The target was the archaeal tRNA(fMet)-specific endonuclease VapC: MIRMVEVLVDTSFIIAMANIPIKGMDRLEVKLGRVEFLIPDVVVKELERIAIDAGVKRAREARAALQLIYDARFRSKARMIDITKVSDTEGKSAKEGKVGSKVDDLIVGYAESAGCYVATLDREMIRRLRGRCAGIITLQDDTLTIA

The starting antibody Fv had a heavy chain (HC) and a light chain (LC), each numbered sequentially: VH: EVQLQESGPSLVKPSQTLSLTCSVTGDDVADDIWSWIRKFPGNKLEYMGYIDDDDDRNYHPSLKSRISITRDTSKNQYYLQLNSVTTEDTATYYCARFQLEYWGQGTSVTVSS VL: DIVLTQSPATLSVTPGDSVSLSCRASQSVVIFLHWYQQKSHESPRLLIKYTSSLESGIPSRFSGSGSGTDFTLSINSVETEDFGMYFCQQDFSNPFTFGGGTKLEIK

The two are predicted to dock like this:
């Protein structure tokens, strides 16, 4: 039986995947097992916002990430999930419609609760996640590495 | 405040090159994405292509071999050149700024011998 | 190419009626679906961008909804100036494409 490993992605990682020819997936899967990417709905909404509101270059990068998410070949290795329903944390401050300002907090909370891997390029996210999830996947240049 | 105006011939013979100019006021042609769209008889719209702020071009695949979009920032104009036209290129041609909130008035071009 | 199929091709109504125009995409365009009006001898006019965002200066009787592959333009209480052609357009994937249009005409 092939071991399956769930990897939660943040916005920084999915943008990189869409805009850089990523290397090292085979070696990563030899080490960890078959990877299934988990794409948070809040990350998709953040990408939509960037594609509408950001400067030309950043908006194009976000659109490329959305195109990757909806590509049939990528979808065979990925699924979208709703991470806002993981906990009954404090309802007031979390529910005030500031999803973009709380996306990182939701990712950390879900990963800690579910015990999954997290893929991110953000050094602050790496720092927050150490010892709180199954592991952290990042990039060194264009190559996947475990942080 | 952004205004676009097409100019060029209204009649072109088959096999010749169609050349159109879009004059822009109220915006800088160097800084945005500028498009050409055409409307055929029968109300079918076709997005022909664009030139972006990095001088990259994106063209409809069916036109790629014979279309060129260029700009002249000193005149604040951008241009359409369509080679080897046929009667099937008869249409109203529009210039428009990307996201298509600003359109020119359109110029009717007939391809006929 | 993403094909946008608009229906109905023609919609005959009396001023004051409320109507809905359909646009169906052959594959997902997420929210990158826009609506235009074109009256006789005029250039297209942007009504709705990004599925549901009303363009400045457009009357509030116009609204848009949908996502992915199924989109609707709604006009609440059609006025005489609303008659003309309506087009949907996607800018999610190159080549960018338009729908075939819906003609809104007086009954």
């Amino acid at each position: 039986m092939i071991r399956m490993v769930e990897v939660l992605v943040d916005t920084s990682f999915i943008i990189a995947m869409a805009n850089i020819p990523i290397k090292g997936m085979d070696r990563l899967e030899v080490k960890l097992g078959r990877v299934e990417f988990l794409i948070p709905d809040v990350v998709v909404k953040e990408l939509e916002r960037i594609a509408i509101d950001a400067g030309v270059k950043r908006a194009r990068e976000a659109r490329a990430a959305l195109q990757l998410i909806y590509d049939a070949r990528f979808r065979s290795k990925a699924r979208m999930i709703d991470i806002t329903k993981v906990s009954d944390t404090e309802g007031k401050s979390a529910k005030e419609g500031k999803v973009g300002s709380k996306v990182d907090d939701l990712i950390v909370g879900y990963a800690e609760s579910a015990g999954c891997y997290v893929a991110t390029l953000d050094r602050e996210m790496i720092r927050r996640l150490r010892g709180r999830c199954a592991g952290i996947i990042t990039l060194q240049d264009d190559t996947l590495t475990i942080a | 405040e952004v205004q676009l105006q097409e100019s060029g011939p209204s009649l072109v013979k088959p096999s010749q090159t169609l050349s159109l100019t879009c004059s822009v006021t109220g915006d800088d042609v160097a800084d945005d994405i500028w498009s050409w769209i055409r409307k055929f008889p029968g109300n079918k719209l076709e997005y022909m292509g664009y030139i972006d702020d990095d001088d990259d071009r994106n063209y409809h695949p069916s036109l790629k071999s014979r279309i060129s979009i260029t700009r002249d920032t000193s005149k604040n104009q951008y241009y359409l050149q369509l080679n080897s036209v046929t009667t099937e290129d008869t249409a109203t041609y529009y210039c428009a700024r990307f996201q298509l909130e600003y359109w020119g008035q359109g110029t009717s071009v007939t391809v006929s011998s | 190419d993403i094909v946008l199929t608009q229906s109905p091709a023609t919609l005959s109504v009396t001023p004051g009626d409320s109507v809905s125009l359909s646009c169906r995409a052959s594959q997902s365009v997420v929210i990158f679906l826009h609506w235009y009006q074109q009256k006789s001898h005029e250039s297209p006019r942007l009504l709705i961008k990004y599925t549901s965002s009303l363009e400045s200066g457009i009357p509030s009787r116009f609204s848009g909804s949908g996502s992915g592959t199924d989109f609707t333009l709604s006009i609440n209480s059609v006025e005489t100036e609303d008659f003309g052609m309506y087009f949907c357009q996607q800018d999610f994937s190159n080549p960018f494409t338009f729908g075939g249009g819906t003609k809104l005409e007086i009954k």

Every structure and binding outcome described here came from computational prediction, not from measurement.

## Mutant 1: HC I33E, LC F92L

Let's talk about HC I33E, in CDR-H1, and LC F92L, in CDR-L3. The starting design, the first parent sequence, could not be placed reliably on VapC, so neither old residue had known contacts. The pair hurt predicted binding. The mutant's placement was also uncertain, leaving the loss unexplained.

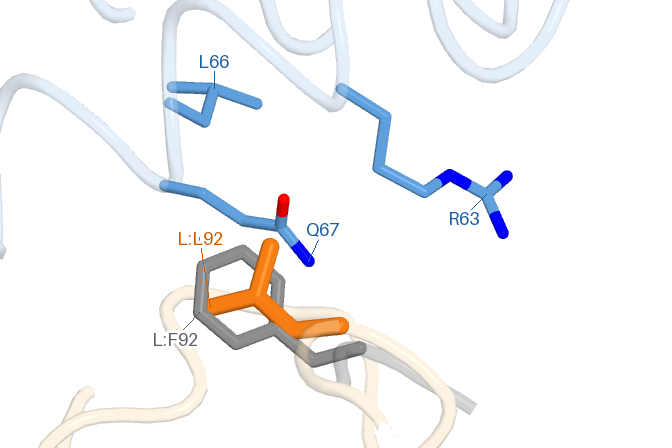
LC F92L is shown near target Arg63, Leu66 and Gln67, with the old side chain gray, the new one orange and target residues blue. Throughout, dashed lines are the polar contacts of just the one model drawn; a bond that most other predictions lack is treated as absent in the text.

## Mutant 2: LC I31K, LC S93A

LC I31K added a charge to CDR-L1, and LC S93A removed a hydroxyl from CDR-L3. Their effect on predicted binding, judged against the parent sequence, was neutral. No dependable binding geometry emerged.

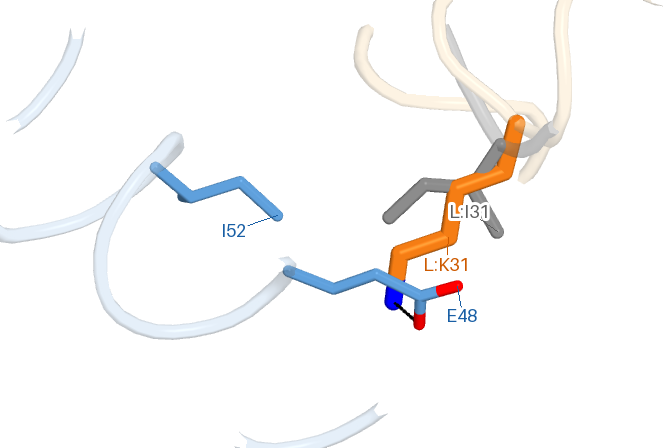
LC I31K is shown with target Glu48 and Ile52.

## Mutant 3: HC D52W, LC I31R, LC D91Q

HC D52W, in CDR-H2, and LC D91Q removed acidic groups, while LC I31R added a basic one. After these mutations, the binder was predicted to hold the target more loosely than the parent sequence did. The shift toward positive charge may have mattered, but there were no trustworthy contacts to check.

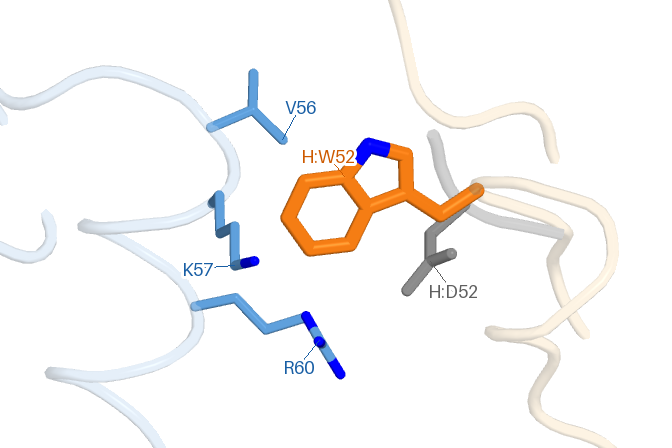
HC D52W is shown with target Val56, Lys57 and Arg60, the old binder laid onto the new pose.

## Mutant 4: LC S93A

Here LC S93A stood alone, and the predicted binding verdict was steady. The hydroxyl seemed to matter little in a binder that still lacked a settled position.

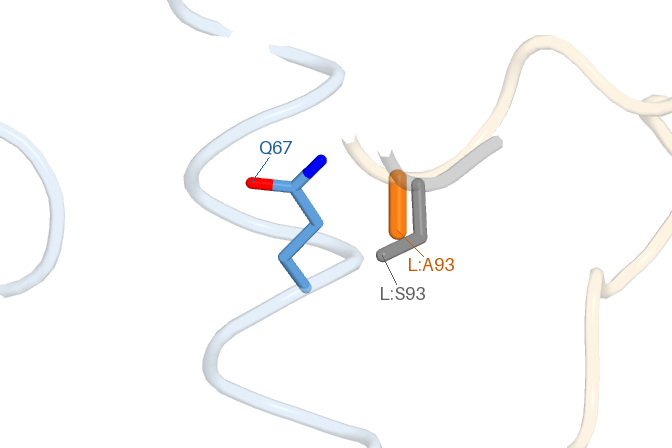
LC S93A is shown beside target Gln67.

## Mutant 5: HC D52W

Consider HC D52W by itself, a small acid exchanged for a bulky aromatic. It hurt predicted binding. The model was too uncertain to distinguish lost charge from added bulk as the cause.

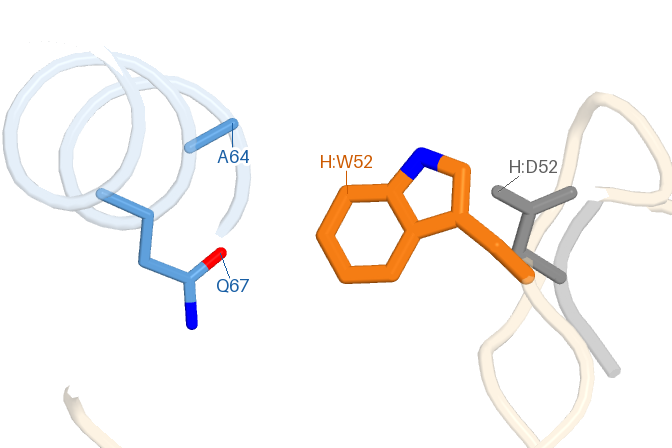
HC D52W is shown with target Ala64 and Gln67, the old binder superimposed on the new pose.

## Mutant 6: HC D28S, LC V30I, LC I31K

HC D28S removed an acid from CDR-H1, while LC V30I and I31K added bulk and charge to CDR-L1. The effect on predicted binding was a reduction. No reliable contacts explained it, and the starting design remained the parent sequence.

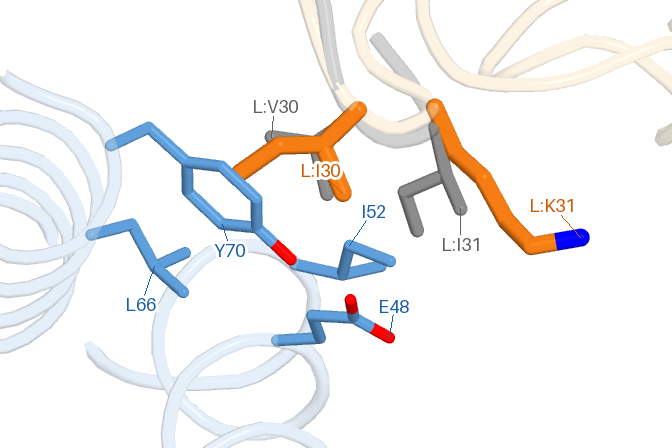
LC V30I and I31K are shown with target Glu48, Ile52, Leu66 and Tyr70.

## Mutant 7: HC I33E, HC R57T, LC F92L

HC I33E and LC F92L returned, joined by HC R57T in CDR-H2. After these mutations, the binder was predicted to hold on far more tightly, and it became the parent sequence.

The complex was now well defined. HC Glu33 rested against target Val56, and LC Leu92 against target Arg63 and Gln67. HC Thr57 made no lasting contact, yet R57T was the only difference from mutant 1. Removing that arginine plausibly eased repulsion from target Lys57, Arg60 and Arg63, although it was never tested without the other two mutations.

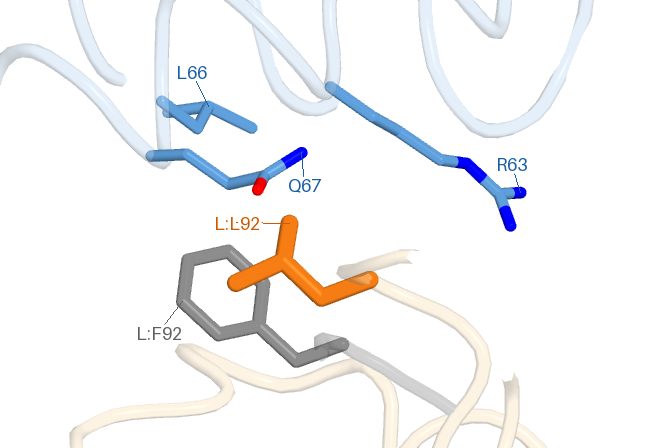
LC F92L is shown with target Arg63, Leu66 and Gln67.

## Mutant 8: HC D32N, LC L92F

HC D32N neutralized a CDR-H1 residue with no stable contact, and LC L92F reverted the leucine lying against target Arg63 and Gln67. The predicted binding verdict: greatly worsened.

LC Phe92 touched target Leu66, Gln67 and Tyr70, with a backbone hydrogen bond to Gln67, while HC Asn32 stayed unengaged. Despite some gains elsewhere, HC Tyr50 and Phe98 lost target Val56. The larger ring may have displaced the binder, but the lost charge could also have contributed.

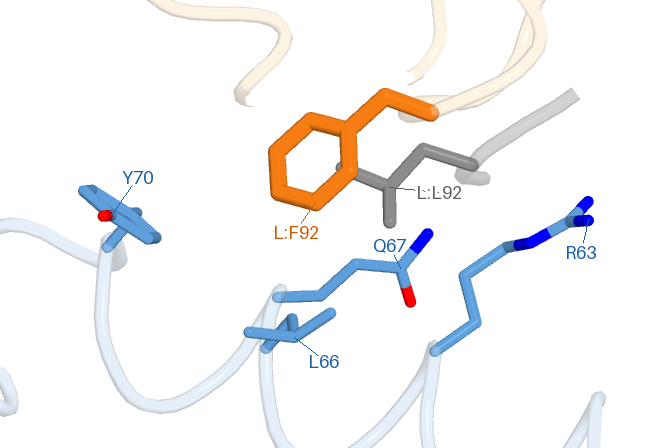
LC L92F is shown among target Arg63, Leu66, Gln67 and Tyr70.

## Mutant 9: HC D54E, HC D56S, LC F32L

Let's turn to HC D54E, HC D56S and LC F32L. Both aspartates formed salt bridges with target Lys57, and LC Phe32 nestled against target Ala51, Ile52, Arg63 and Leu66. The combination left predicted binding about the same.

Both bridges disappeared, and LC Leu32 kept only target Leu66. However, the binder shifted so that target Arg60 paired with HC Asp53 and met HC Glu33 and Phe98, which may have compensated.

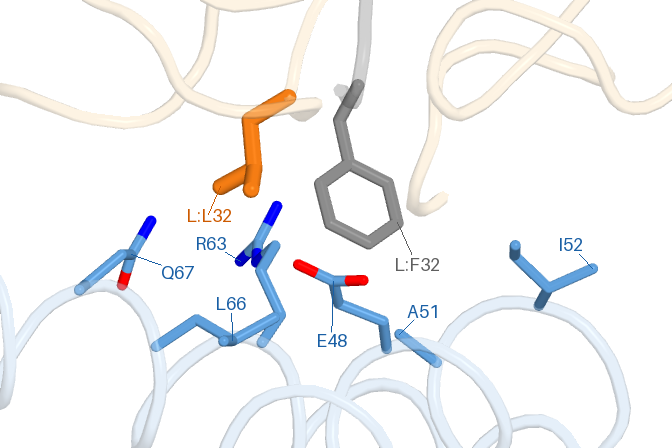
LC F32L is shown with target Glu48, Ala51, Ile52, Arg63, Leu66 and Gln67.

## Mutant 10: HC D54Y, LC D91Y, LC L92Q

HC D54Y and LC D91Y replaced acids paired with target Lys57 and Arg63, respectively. LC L92Q made the side chain against target Arg63 and Gln67 polar. The effect on predicted binding was a large reduction.

The binder could no longer be placed reliably. Lost charge, added bulk and poorer nonpolar packing were all possible causes that this mutant could not separate.

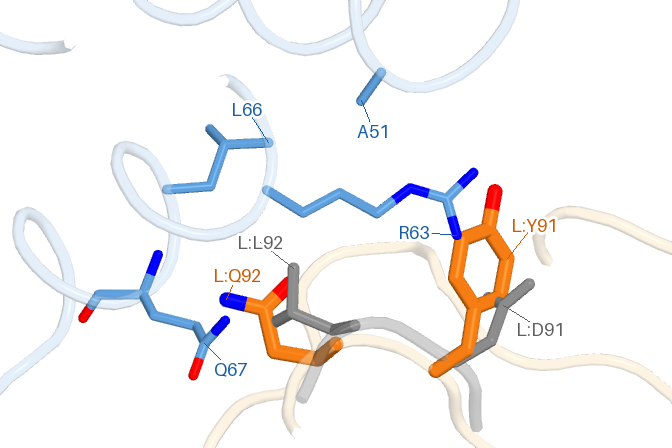
LC D91Y and L92Q are shown with target Ala51, Arg63, Leu66 and Gln67, the mutant laid onto the earlier pose.

## Mutant 11: LC Y50E

LC Y50E replaced the CDR-L2 tyrosine that leaned on target Ile52. Afterward, the binder was predicted to hold on far more loosely than the parent sequence did. Its position became uncertain, probably because a carboxylate, which is costly to strip of water, was a poor partner for isoleucine.

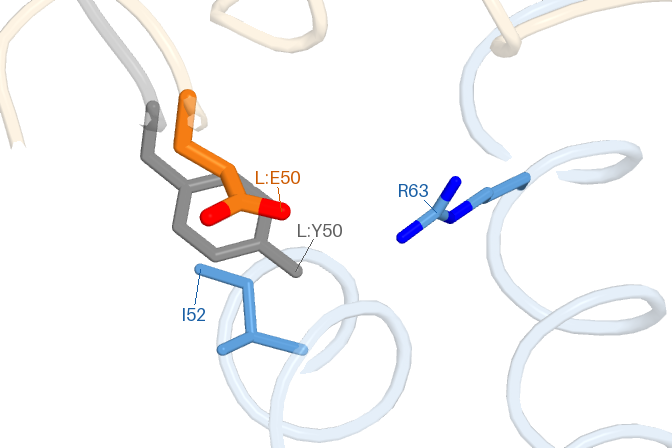
LC Y50E is shown with target Ile52 and Arg63.

## Mutant 12: LC Y50V, LC S93T

LC Y50V shrank the same partner of target Ile52, while LC S93T altered a serine hydrogen-bonded to target Gln67. The predicted verdict was much weaker binding.

Again no dependable pose remained. Alongside mutant 11, this suggested that LC position 50 needed the ring's reach as well as its nonpolar surface, though S93T may have shared the blame.

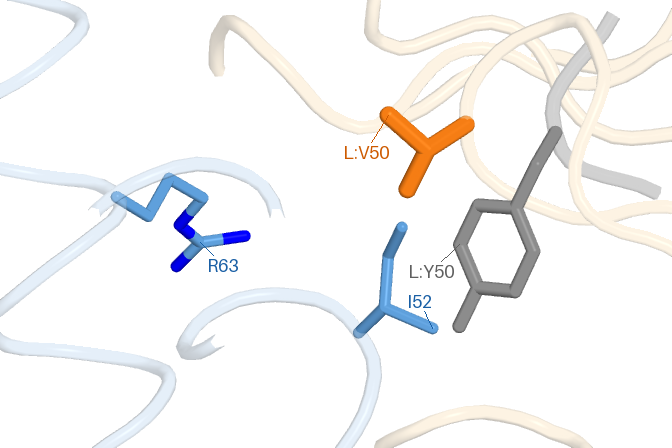
LC Y50V is shown near target Ile52 and Arg63.

## Mutant 13: LC I31N

Take LC I31N, at a residue that only grazed target Glu48 and Ile52. It hurt predicted binding badly.

LC Asn31 still brushed target Ile52, so the contacts hardly explained so large a loss. A polar amide may have suited this nonpolar neighbor poorly.

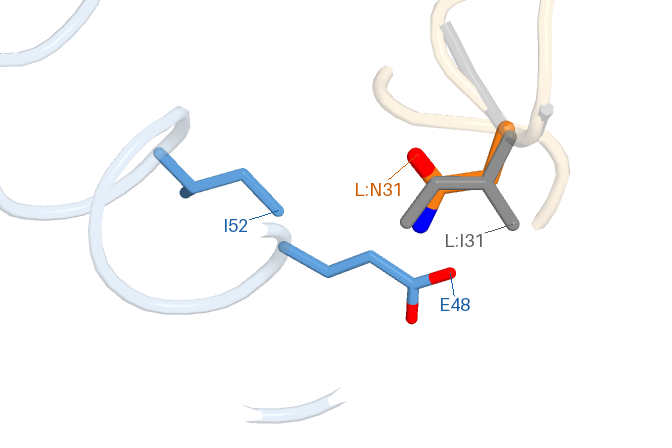
LC I31N is shown beside target Glu48 and Ile52.

## Mutant 14: HC N58H, HC F98Y, LC S28P

HC N58H changed a residue skimming target Arg60, HC F98Y the CDR-H3 ring on target Val56, and LC S28P the serine against target Tyr70. The effect on predicted binding, judged against the parent sequence, was neutral.

HC His58 settled against target Arg60, while HC Tyr98 and LC Pro28 kept their predecessors' partners. Small gains and losses apparently balanced, and the mutations were not retained.

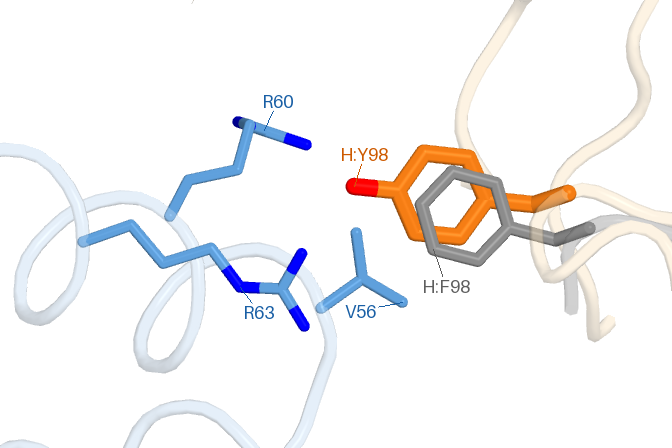
HC F98Y is shown with target Val56, Arg60 and Arg63.

## Mutant 15: LC N94E

LC N94E replaced a CDR-L3 asparagine that had no consistent partner. After this mutation, the binder was predicted to hold on more tightly, and it became the parent sequence.

LC Glu94 lay along target Arg60 and formed a salt bridge with it. The longer, charged side chain likely outweighed the loss of HC Tyr50's hydrogen bond to that arginine and LC Phe32's contact with target Arg63.

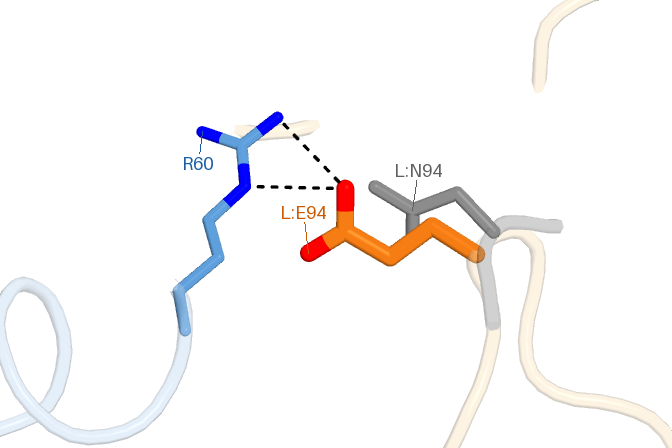
LC N94E is shown beside target Arg60.

## Mutant 16: LC D91I

LC D91I replaced an aspartate that now hydrogen-bonded to target Arg63 through the backbone. The predicted binding verdict was steady, so the parent sequence stayed.

LC Ile91 only brushed that arginine. With LC Glu94 nearby, the charge at position 91 may have been dispensable.

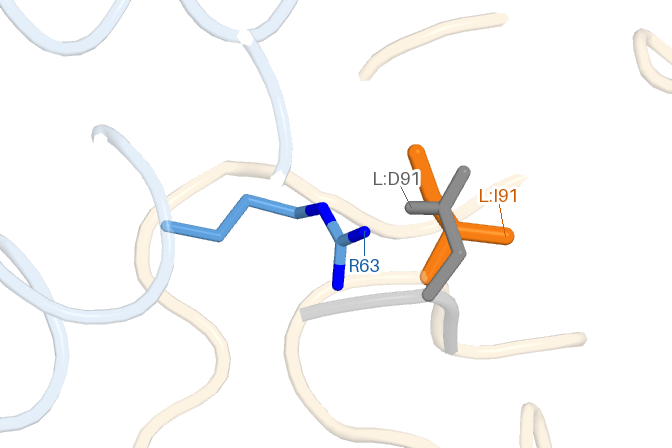
LC D91I is shown beside target Arg63.

## Mutant 17: HC D55G, LC S93A

Let's talk about HC D55G, at a CDR-H2 residue without a lasting contact, and LC S93A, at the serine hydrogen-bonded to target Gln67. Together they helped predicted binding and were kept.

HC Gly55 remained unengaged and LC Ala93 merely grazed target Gln67, so contacts did not explain the gain. Glycine may have relaxed its loop, but S93A had been tested alone only in the starting design, so neither mutation could take the credit.

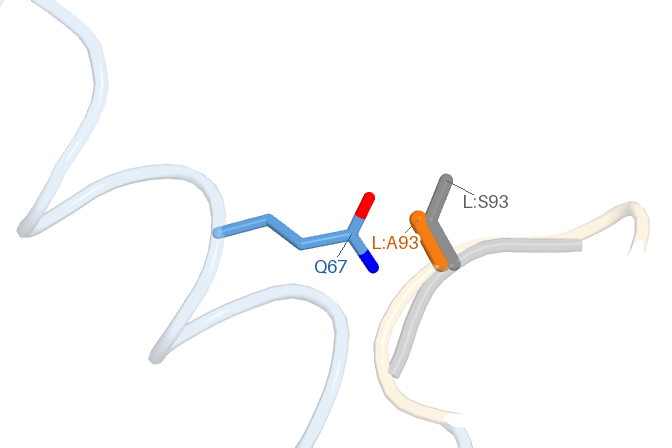
LC S93A is shown with target Gln67.

## What the predictions favored

Mutant 17 was the best design overall, with a confidently modelled interface and far better predicted binding than the start. It carried HC I33E, D55G and R57T, and LC F92L, S93A and N94E: VH: EVQLQESGPSLVKPSQTLSLTCSVTGDDVADDEWSWIRKFPGNKLEYMGYIDDDGDTNYHPSLKSRISITRDTSKNQYYLQLNSVTTEDTATYYCARFQLEYWGQGTSVTVSS VL: DIVLTQSPATLSVTPGDSVSLSCRASQSVVIFLHWYQQKSHESPRLLIKYTSSLESGIPSRFSGSGSGTDFTLSINSVETEDFGMYFCQQDLAEPFTFGGGTKLEIK

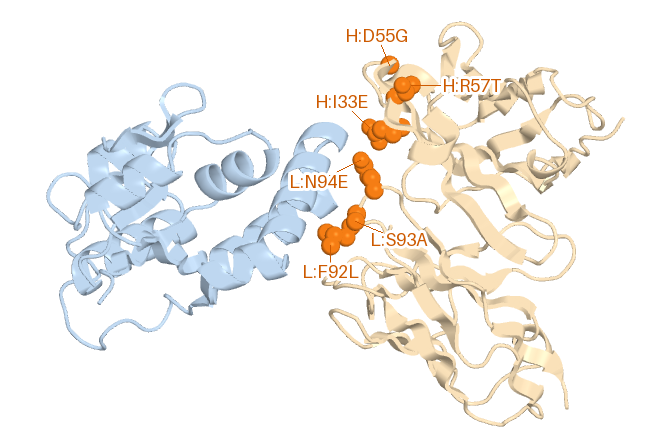
The whole final complex is shown with the target pale blue, the binder pale orange and side chains that differ from the start as orange spheres.

The predictions favored acidic side chains facing the target's basic helical surface. HC Asp52, Asp54 and Asp56 paired with target Lys57, and LC Glu94 with target Arg60 and Arg63. Placement seemed to matter more than net charge, since HC Asp55 and LC Asp91 were replaceable, and a shifted pose tolerated losing the bridges from HC positions 54 and 56.

They also favored nonpolar and aromatic packing. LC Val30, Ile31, Phe32 and Tyr50 together covered target Glu48, Ala51, Ile52, Leu66 and Tyr70, while LC Leu92 fitted against target Arg63, Leu66 and Gln67. HC Glu33, Tyr50 and Phe98 surrounded target Val56.

The clearest choices to avoid were arginine at HC 57, tryptophan at HC 52, glutamate at LC 50 and asparagine at LC 31. Valine at LC 50 and phenylalanine or glutamine at LC 92 were also disfavored, though only in combination with other mutations.